Researcher: The target is a DUF551 domain-containing protein from Pseudomonas: MSDWIKCSERLPPIRQHVLAYRLGRKTNDGPFFAMTCGNEHRPWRYIDGDRCDITPTHWQPLPSPPTE

The starting antibody Fv, numbered sequentially along each chain: VH: EVQLVESGGGLVKPGGSLRLSCAASGFTVSSSNMHWVRQTPEKRLEWVATITSGGGTTYFPDSVKGRFTISRDNAKNSLYLQMNSLRAEDTAVYYCARQRSRIIGSKQIILKVWGQGTTVTVSS VL: DIVMTQTPLSLSVTPGQPASISCKSSQRLVDSQGRNVLNWYLQKPGQSPQLLIYYGSRRLAGVPDRFSGSGSGTDFTLKISRVEAEDVGVYYCMQGLGYPVTFGGGTKVEIK

Computed backbone of the complex, before any changes:
């Protein structure tokens, strides 16, 4: 099973589409598709390009496409 | 730049018909649940129609069920509201709206993008 | 149908002062995952409605932090900590739990 990576430890490569999750104290949000854009203050975007209004705390790589 | 532009409003007598159009840009109209919401002269907001993204399922409140139909034309990237048997109480500004879908598996209705509206007046 | 009751119908607020708007629903607005299914919209004069808050308390990106949503179950509140001139308009709550989709009656906010 894939492990979640803490955003505080490392971010994914810029523009890599990932599965993101926000683990909060009272509520959680996710999963959702996202990527980073290199902006140090607000690095996260949804994969359509919009700035994330849900800030991820964790992410993981998307699985590789299936093969034969 | 996601945009929605409504058109087709006007003055019509009770019992008449109108077809409203909503031209979508910046996204594929079939990729989202799409809605029509109207605003009465008293400034109340009333939901009037939904068409789901993939399945073509539609929903209507009892006040318009049987009189209104909602459709889309994927080639024109447009949403339509056909309004028949119009009544004075259908007088309103009609908005199309795009449902937000960010959380995988969520079915909540959140209307993030709204058009500018088109005015329908039903009067003798 | 889920009835959404908004109070007050109108507010006249001195600039820089707080405002509070209540929305009560006839049924609990909680989805199967425990999230509140309550949205807040603002319609500024001459404009279409715009989404401010979803899930009862989550601000849409770009919405100023002077707007805060709270509450759960059937009782929800929108607060504006310091009303500014650009906040004038009509505020609506909406439940997005199911069909028919229903809105509150609106609260008009004015500057006095």
């Amino acid at each position: 099973m894939s492990d979640w990576i803490k955003c505080s430890e490392r971010l994914p490569p810029i523009r890599q589409h990932v599965l993101a999750y926000r683990l909060g104290r009272k509520t959680n949000d996710g999963p959702f598709f996202a990527m980073t854009c290199g902006n140090e203050h607000r690095p996260w975007r949804y994969i359509d390009g919009d700035r994330c209004d849900i800030t991820p705390t964790h992410w993981q790589p998307l699985p590789s496409p299936p093969t034969e | 730049e996601v945009q929605l532009v409504e058109s087709g409003g006007g003055l019509v007598k009770p019992g008449g018909s109108l077809r409203l159009s909503c031209a979508a840009s910046g996204f594929t109209v079939s990729s989202s649940n799409m809605h029509w919401v109207r605003q009465t002269p008293e400034k109340r907001l009333e939901w009037v129609a939904t068409i789901t993204s993939g399945g073509g399922t539609t929903y209507f409140p009892d006040s318009v069920k049987g009189r209104f139909t909602i459709s889309r034309d994927n080639a024109k990237n447009s949403l339509y509201l056909q309004m028949n048997s119009l009544r004075a109480e259908d007088t309103a500004v009609y908005y199309c709206a795009r449902q937000r879908s960010r959380i995988i598996g969520s079915k909540q209705i959140i209307l993030k993008v709204w058009g500018q509206g088109t005015t329908v007046t039903v009067s003798s | 149908d889920i009835v959404m009751t908004q109070t007050p119908l109108s507010l006249s607020v001195t600039p820089g002062q707080p405002a509070s708007i209540s929305c009560k629903s006839s049924q609990r607005l909680v989805d199967s995952q425990g999230r509140n299914v309550l949205n807040w919209y603002l319609q500024k004069p001459g404009q279409s409605p715009q989404l401010l808050i979803y899930y009862g308390s989550r601000r849409l990106a770009g919405v100023p932090d002077r707007f805060s949503g709270s509450g759960s179950g059937t009782d929800f509140t929108l607060k504006i900590s310091r009303v500014e001139a650009e906040d004038v308009g009509v505020y609506y709550c909406m439940q997005g739990l199911g069909y028919p989709v229903t809105f509150g009656g609106g609260t008009k906010v004015e500057i006095k």

Modeller: All structures and outcomes here are computed predictions, with no experimental confirmation.

Researcher: What happens with leucine in place of heavy Arg102 and glutamine in place of light Arg58?

Modeller: Predicted binding is weaker. Heavy Arg102 lies against target Tyr46 and pairs with target Asp48 and Asp50, while light Arg58 pairs with target Asp29. The mutant cannot be placed reliably, but neutral side chains would forfeit these salt bridges.

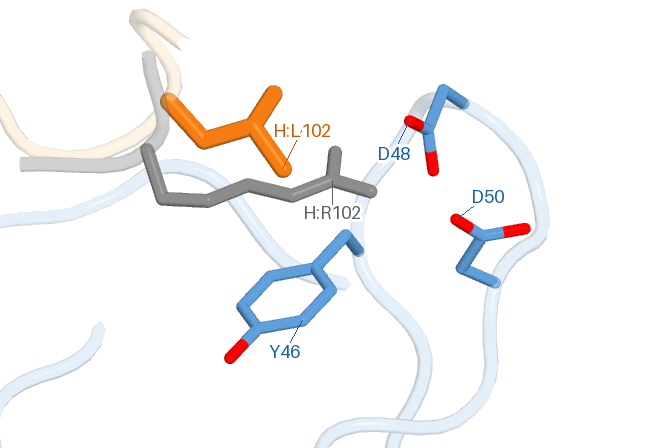
Leucine (orange) in place of heavy Arg102 (gray), with target Tyr46, Asp48 and Asp50 (blue). Each close-up shows one of several predicted models, with close polar atoms joined by dashes; a bond that most other predictions lack is treated as absent in the text.

Researcher: And histidine in place of light Tyr54, with asparagine in place of light Leu60?

Modeller: The pair is predicted to be neutral, so the start remains the running best. Histidine keeps tyrosine's hydrogen bond to target Asp53 without its packing, and light position 60 stays peripheral. Heavy Lys112 loses its salt bridge to target Asp50, at no apparent net cost.

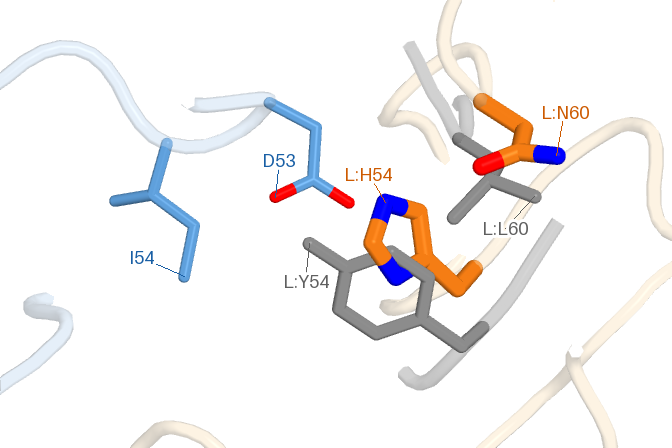
Histidine and asparagine in place of light Tyr54 and Leu60, with target Asp53 and Ile54.

Researcher: What about arginine in place of heavy Lys112 and tyrosine in place of light Arg35?

Modeller: Predicted affinity increases, making this the running best. Light Arg35 only grazes target Asn28, whereas tyrosine hydrogen-bonds to target Asp29. Heavy Arg112 keeps the bridge to target Asp50. Either mutation could be responsible.

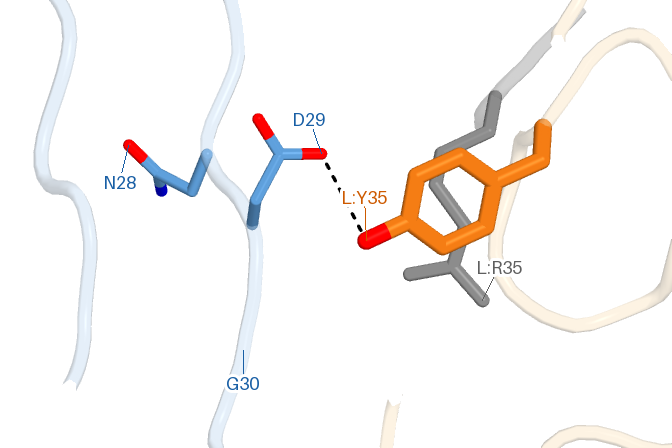
Tyrosine in place of light Arg35, with target Asn28, Asp29 and Gly30.

Researcher: Valine in place of both heavy Arg100 and light Leu60?

Modeller: Predicted binding is much stronger, and both carry forward. Heavy position 100 trades a salt bridge with target Asp48 for packing, while light Val60 makes no lasting contact. Heavy Arg112 gains packing against target Asp50, and light Tyr54 a hydrogen bond to target Tyr46. Perhaps smaller side chains let their neighbours settle closer.

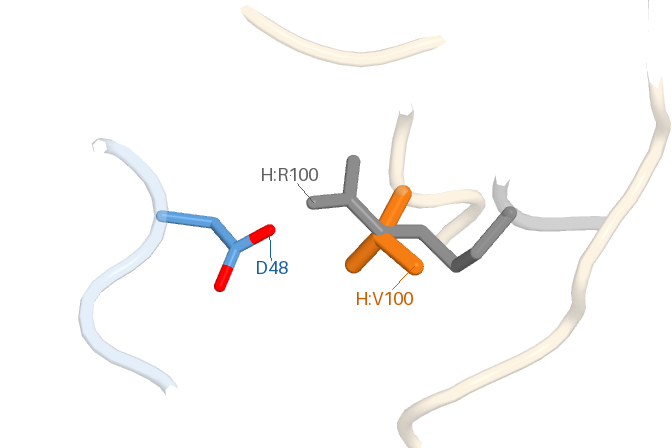
Valine in place of heavy Arg100, with target Asp48.

Researcher: Histidine in place of heavy Arg112 and glutamate in place of light Tyr54?

Modeller: Predicted affinity decreases sharply, and the binding geometry is uncertain. Mostly neutral histidine probably loses the bridge to target Asp50, while glutamate brings negative charge where tyrosine hydrogen-bonds to target Tyr46 and Asp53.

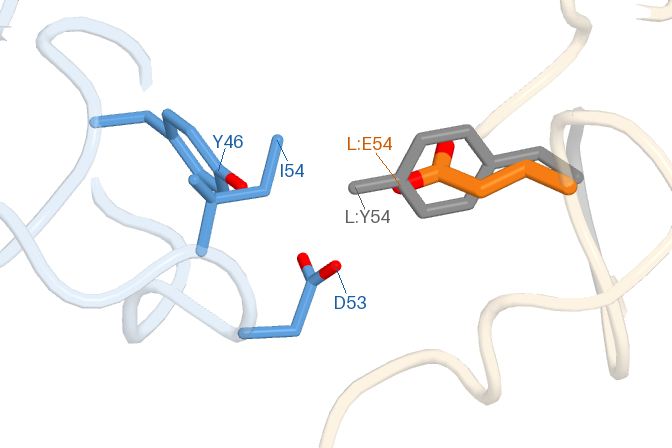
Glutamate in place of light Tyr54, overlaid on the earlier pose, with target Tyr46 and Asp53.

Researcher: Valine in place of heavy Ile104, lysine in place of heavy Arg112 and arginine in place of light Tyr35?

Modeller: Together they are predicted to be strongly deleterious. Both heavy positions keep their contacts, but light position 35 loses its hydrogen bond to target Asp29, and heavy Val100 its packing against target Asp48. New light-chain contacts with target Asp53 apparently cannot compensate.

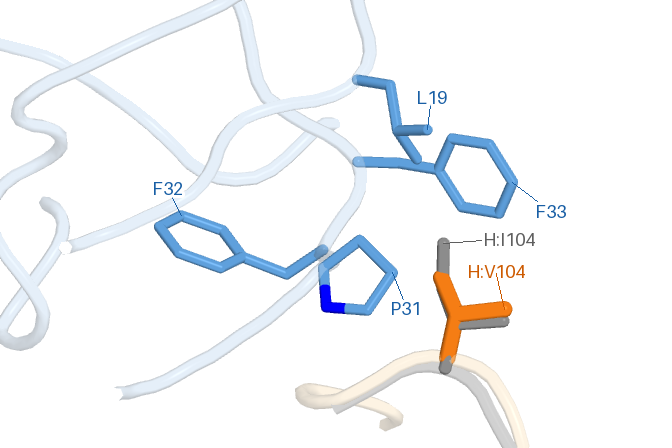
Valine in place of heavy Ile104, with target Pro31, Phe32 and Phe33.

Researcher: How does lysine in place of heavy Arg112 fare with serine in place of light Ala61?

Modeller: Predicted binding is weaker. Lysine retains the bridge to target Asp50, and serine still touches target Arg51 while adding contacts with target Asp53. Heavy Val100 again leaves target Asp48, but the contacts offer no clear explanation.

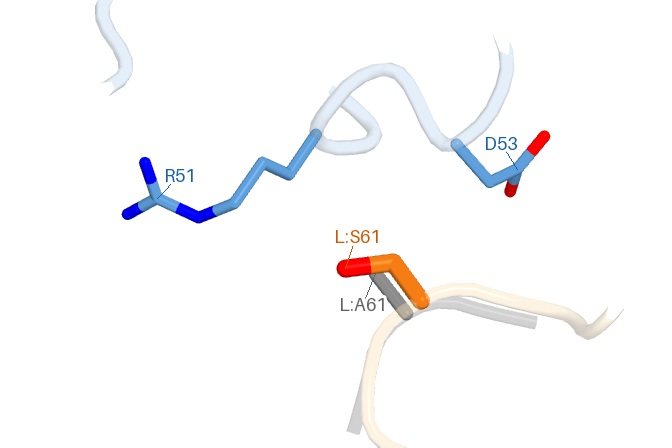
Serine in place of light Ala61, with target Arg51 and Asp53.

Researcher: Aspartate in place of both heavy Ser101 and Ile104, plus methionine in place of light Arg59?

Modeller: Predicted affinity decreases greatly, with no dependable pose. Heavy Ile104 rests against target Pro31, Phe32 and Phe33, a hydrophobic patch ill suited to a charge. The other positions make little contact, though heavy Asp101 might repel target Asp48.

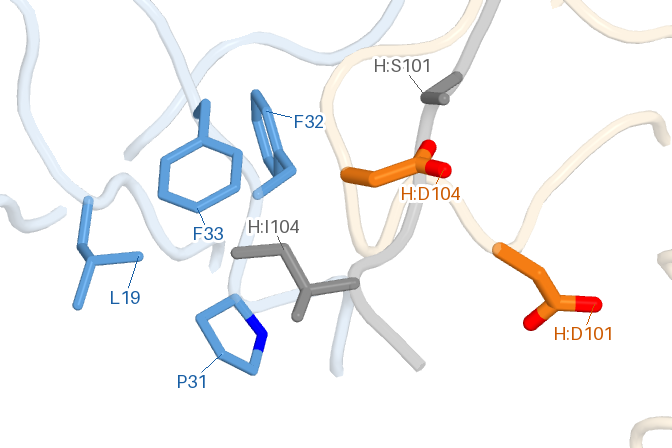
Aspartates in place of heavy Ser101 and Ile104, with target Pro31, Phe32 and Phe33.

Researcher: Lysine in place of heavy Ser101, tyrosine in place of light Arg58 and glutamine in place of light Gly98?

Modeller: Predicted binding is stronger, and this mutant becomes the running best. Tyrosine replaces a salt bridge to target Asp29 with a hydrogen bond and packing, and keeps contact with target Ile54. Heavy Lys101 only brushes target Asp48, and light Gln98 has no stable contact. The ring's fit is a plausible cause, though it is not isolated.

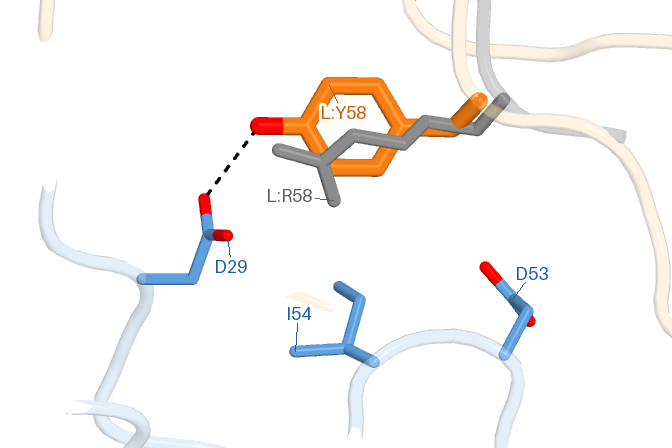
Tyrosine in place of light Arg58, with target Asp29, Asp53 and Ile54.

Researcher: Proline in place of heavy Ile103, glutamate in place of heavy Arg112 and arginine in place of light Tyr58?

Modeller: Predicted binding is far weaker, and placement is unreliable. Glutamate probably repels target Asp50, proline may distort the loop against target Asp29 and Gly30, and tyrosine's ring packing is removed.

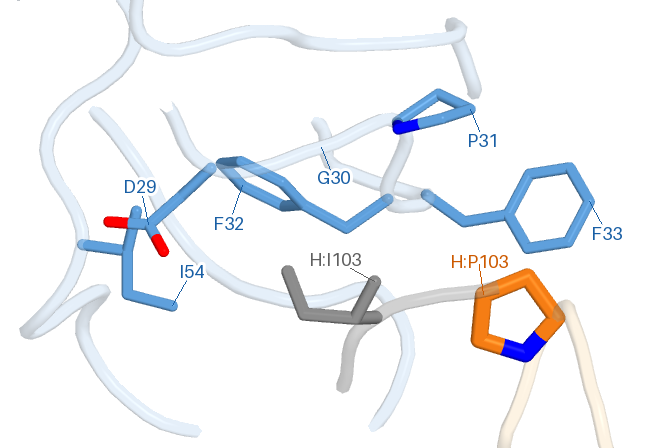
Proline in place of heavy Ile103, overlaid on the earlier pose, with target Asp29 and Gly30.

Researcher: Tyrosine in place of heavy Arg102, with lysine in place of heavy Arg112?

Modeller: This is predicted to be highly deleterious. No clear pose emerges. Lysine preserves its position's charge, but tyrosine cannot reproduce the salt bridges to target Asp48 and Asp50, which may be the larger loss.

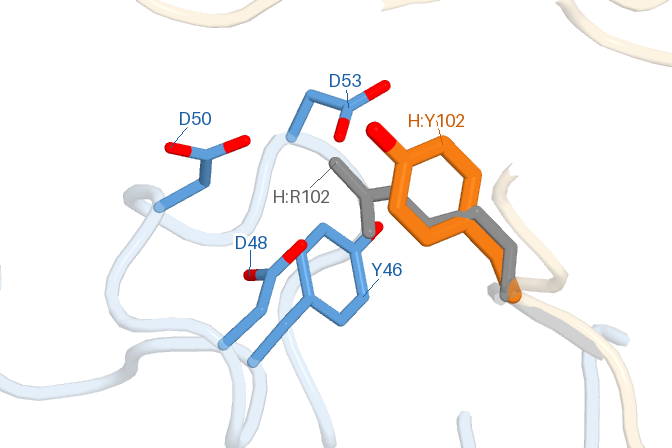
Tyrosine in place of heavy Arg102, with target Tyr46, Asp48 and Asp50.

Researcher: Tryptophan in place of heavy Arg102, histidine in place of heavy Ile103 and lysine in place of light Tyr35?

Modeller: Predicted affinity decreases steeply, leaving the complex ill defined. Tryptophan offers bulk without the charge that suits target Asp48 and Asp50, and the other mutations may disturb packing and hydrogen bonding at target Asp29.

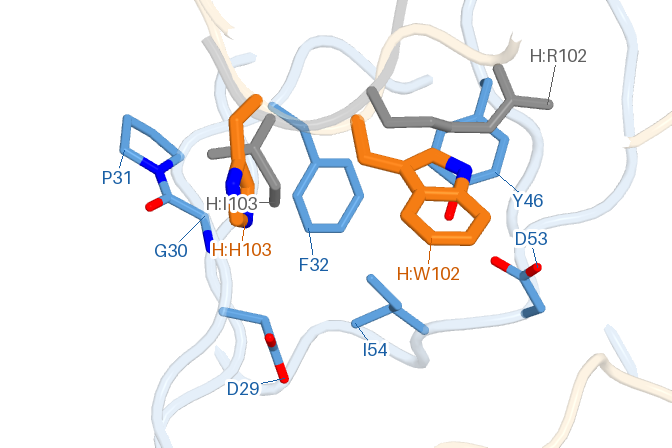
Tryptophan and histidine in place of heavy Arg102 and Ile103, with target Asp29, Gly30 and Tyr46.

Researcher: Asparagine in place of heavy Arg102, valine in place of heavy Ile104 and lysine in place of light Arg59?

Modeller: The mutant has much weaker predicted binding and no trustworthy pose. Valine and lysine are conservative changes, so suspicion falls on short, neutral asparagine, which cannot form arginine's salt bridges.

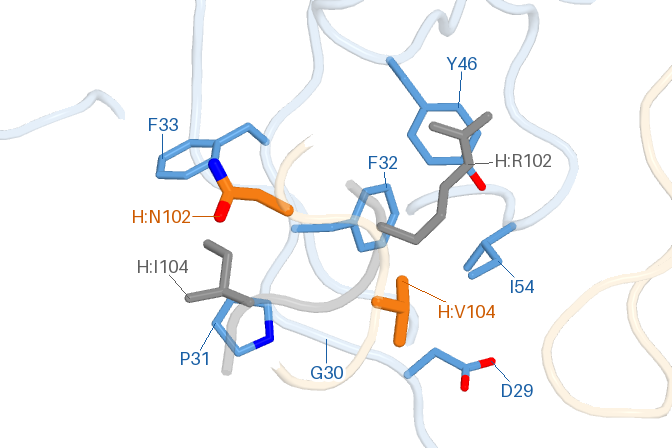
Asparagine and valine in place of heavy Arg102 and Ile104, overlaid on the earlier pose, with target Phe32, Phe33 and Tyr46.

Researcher: Glutamine in place of both heavy Arg98 and light Arg59, with tyrosine in place of heavy Arg102?

Modeller: Predicted affinity decreases greatly. The arrangement is uncertain, but removing so much positive charge probably reduces attraction to this acidic surface, even though heavy Arg98 and light Arg59 merely skim it.

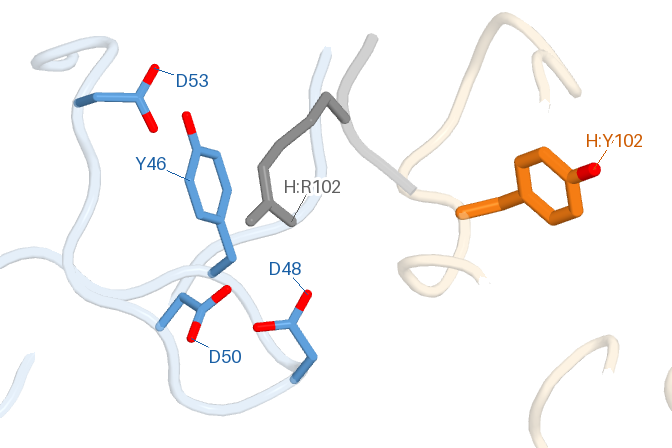
Tyrosine in place of heavy Arg102, overlaid on the earlier pose, with target Asp48 and Asp50.

Researcher: Lysine in place of light Tyr54 and asparagine in place of light Tyr58?

Modeller: The pair is predicted to be strongly deleterious, with no settled pose. Between them, the tyrosines hydrogen-bond to target Asp29, Tyr46 and Asp53 and supply ring packing. Charge or polarity alone seems a poor substitute.

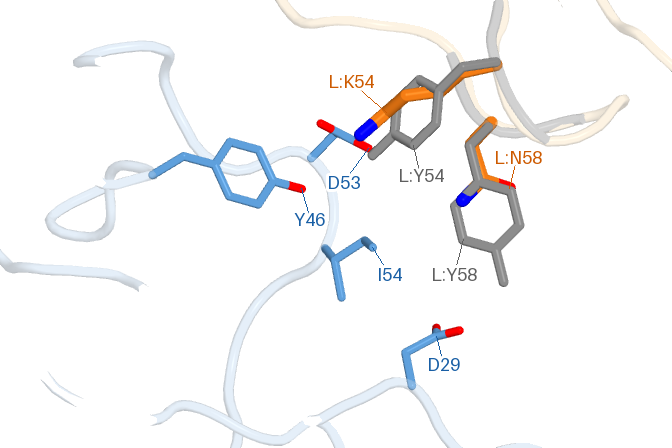
Lysine and asparagine in place of light Tyr54 and Tyr58, overlaid on the earlier pose, with target Asp29, Tyr46 and Asp53.

Researcher: Arginine in place of both heavy Val100 and light Tyr58, plus leucine in place of light Arg59?

Modeller: Predicted binding is far weaker. Heavy Arg100 bridges to target Asp53 and light Arg58 to target Asp29, but the latter arginine approaches the like-charged target Arg22. Leucine stays peripheral. Heavy Arg112 loses target Asp50, and light Tyr54 loses target Tyr46, suggesting that the new bridges come at the expense of better contacts.

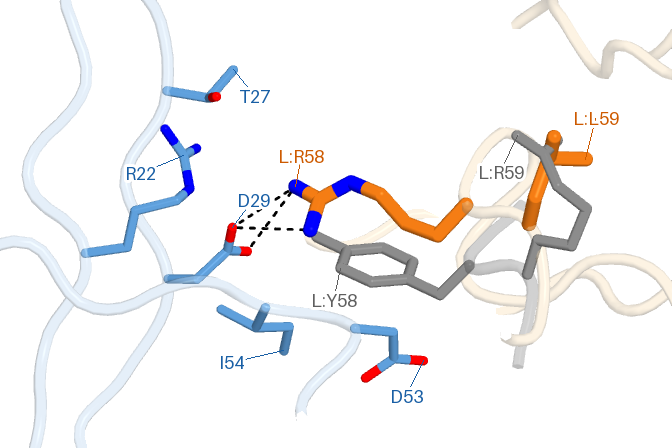
Arginine and leucine in place of light Tyr58 and Arg59, with target Arg22, Asp29 and Asp53.

Researcher: Arginine in place of heavy Lys101, methionine in place of heavy Arg102 and leucine in place of heavy Ile103?

Modeller: Predicted affinity decreases sharply, and contacts cannot be assigned. An arginine next door apparently cannot replace heavy Arg102's salt bridges, and leucine may also fit differently against target Asp29 and Gly30.

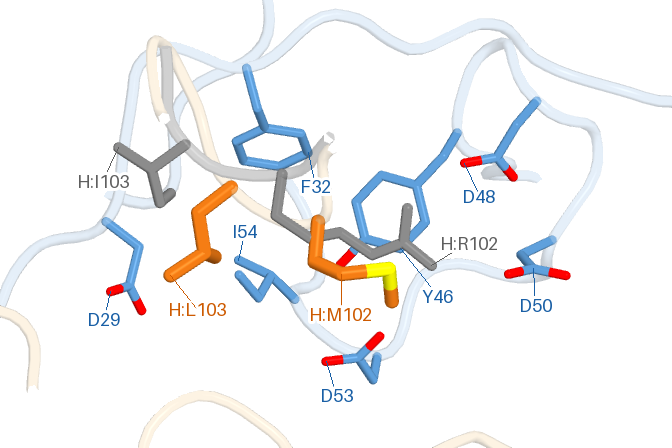
Methionine and leucine in place of heavy Arg102 and Ile103, overlaid on the earlier pose, with target Asp29, Asp48 and Asp50.

Researcher: Lysine in place of heavy Arg98 and tryptophan in place of heavy Ile103?

Modeller: Predicted binding is much weaker. Lysine gains a bridge to target Asp48, and tryptophan extends the packing to target Phe32 and Ile54. However, heavy Arg102 swaps target Asp48 for Asp53, and heavy Val100 and Arg112 lose packing. The bulky ring may shift the loop.

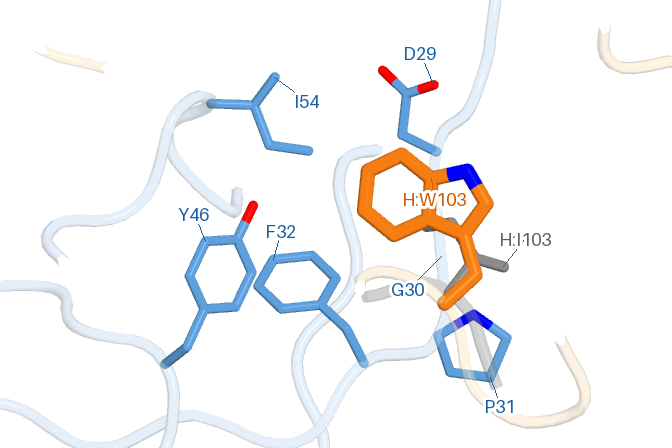
Tryptophan in place of heavy Ile103, with target Asp29, Gly30, Phe32 and Ile54.

Researcher: Which design is best overall?

Modeller: The mutant carrying heavy Val100, Lys101 and Arg112 with light Tyr35, Tyr58, Val60 and Gln98. Its interface is confidently modelled, and its predicted binding is far stronger than the start's.

Its sequence: VH: EVQLVESGGGLVKPGGSLRLSCAASGFTVSSSNMHWVRQTPEKRLEWVATITSGGGTTYFPDSVKGRFTISRDNAKNSLYLQMNSLRAEDTAVYYCARQVKRIIGSKQIILRVWGQGTTVTVSS VL: DIVMTQTPLSLSVTPGQPASISCKSSQRLVDSQGYNVLNWYLQKPGQSPQLLIYYGSYRVAGVPDRFSGSGSGTDFTLKISRVEAEDVGVYYCMQGLQYPVTFGGGTKVEIK

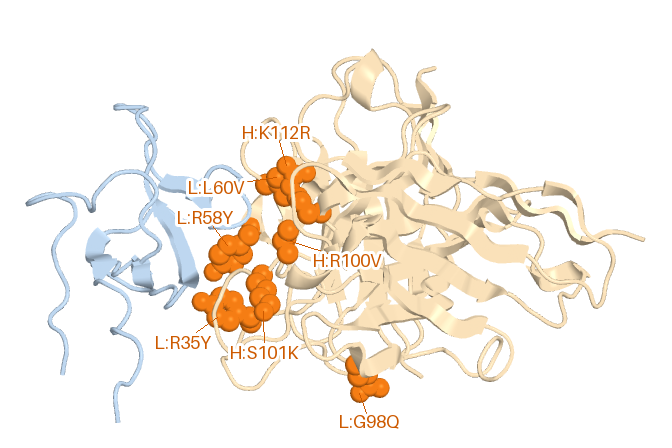
The final complex, with the target pale blue, the binder pale orange and side chains differing from the start as orange spheres.

Researcher: What does this target want from a binder?

Modeller: The predictions favor arginines at heavy 102, for target Asp48 and Asp50, and at heavy 112, for target Asp50, with compact valine at heavy 100. Isoleucines suit heavy 103, against target Asp29 and Gly30, and heavy 104, which covers target Pro31 to Phe33 and makes a backbone hydrogen bond to that proline. Tyrosines suit light 35 and 58, hydrogen-bonding to target Asp29, and light 54, reaching target Tyr46 and Asp53.

Because the mutations come in groups, these individual preferences are inferences. The predictions argue against replacing heavy Arg102, putting acidic residues near the target's aspartates or hydrophobic patch, and adding bulk or salt bridges that displace existing contacts.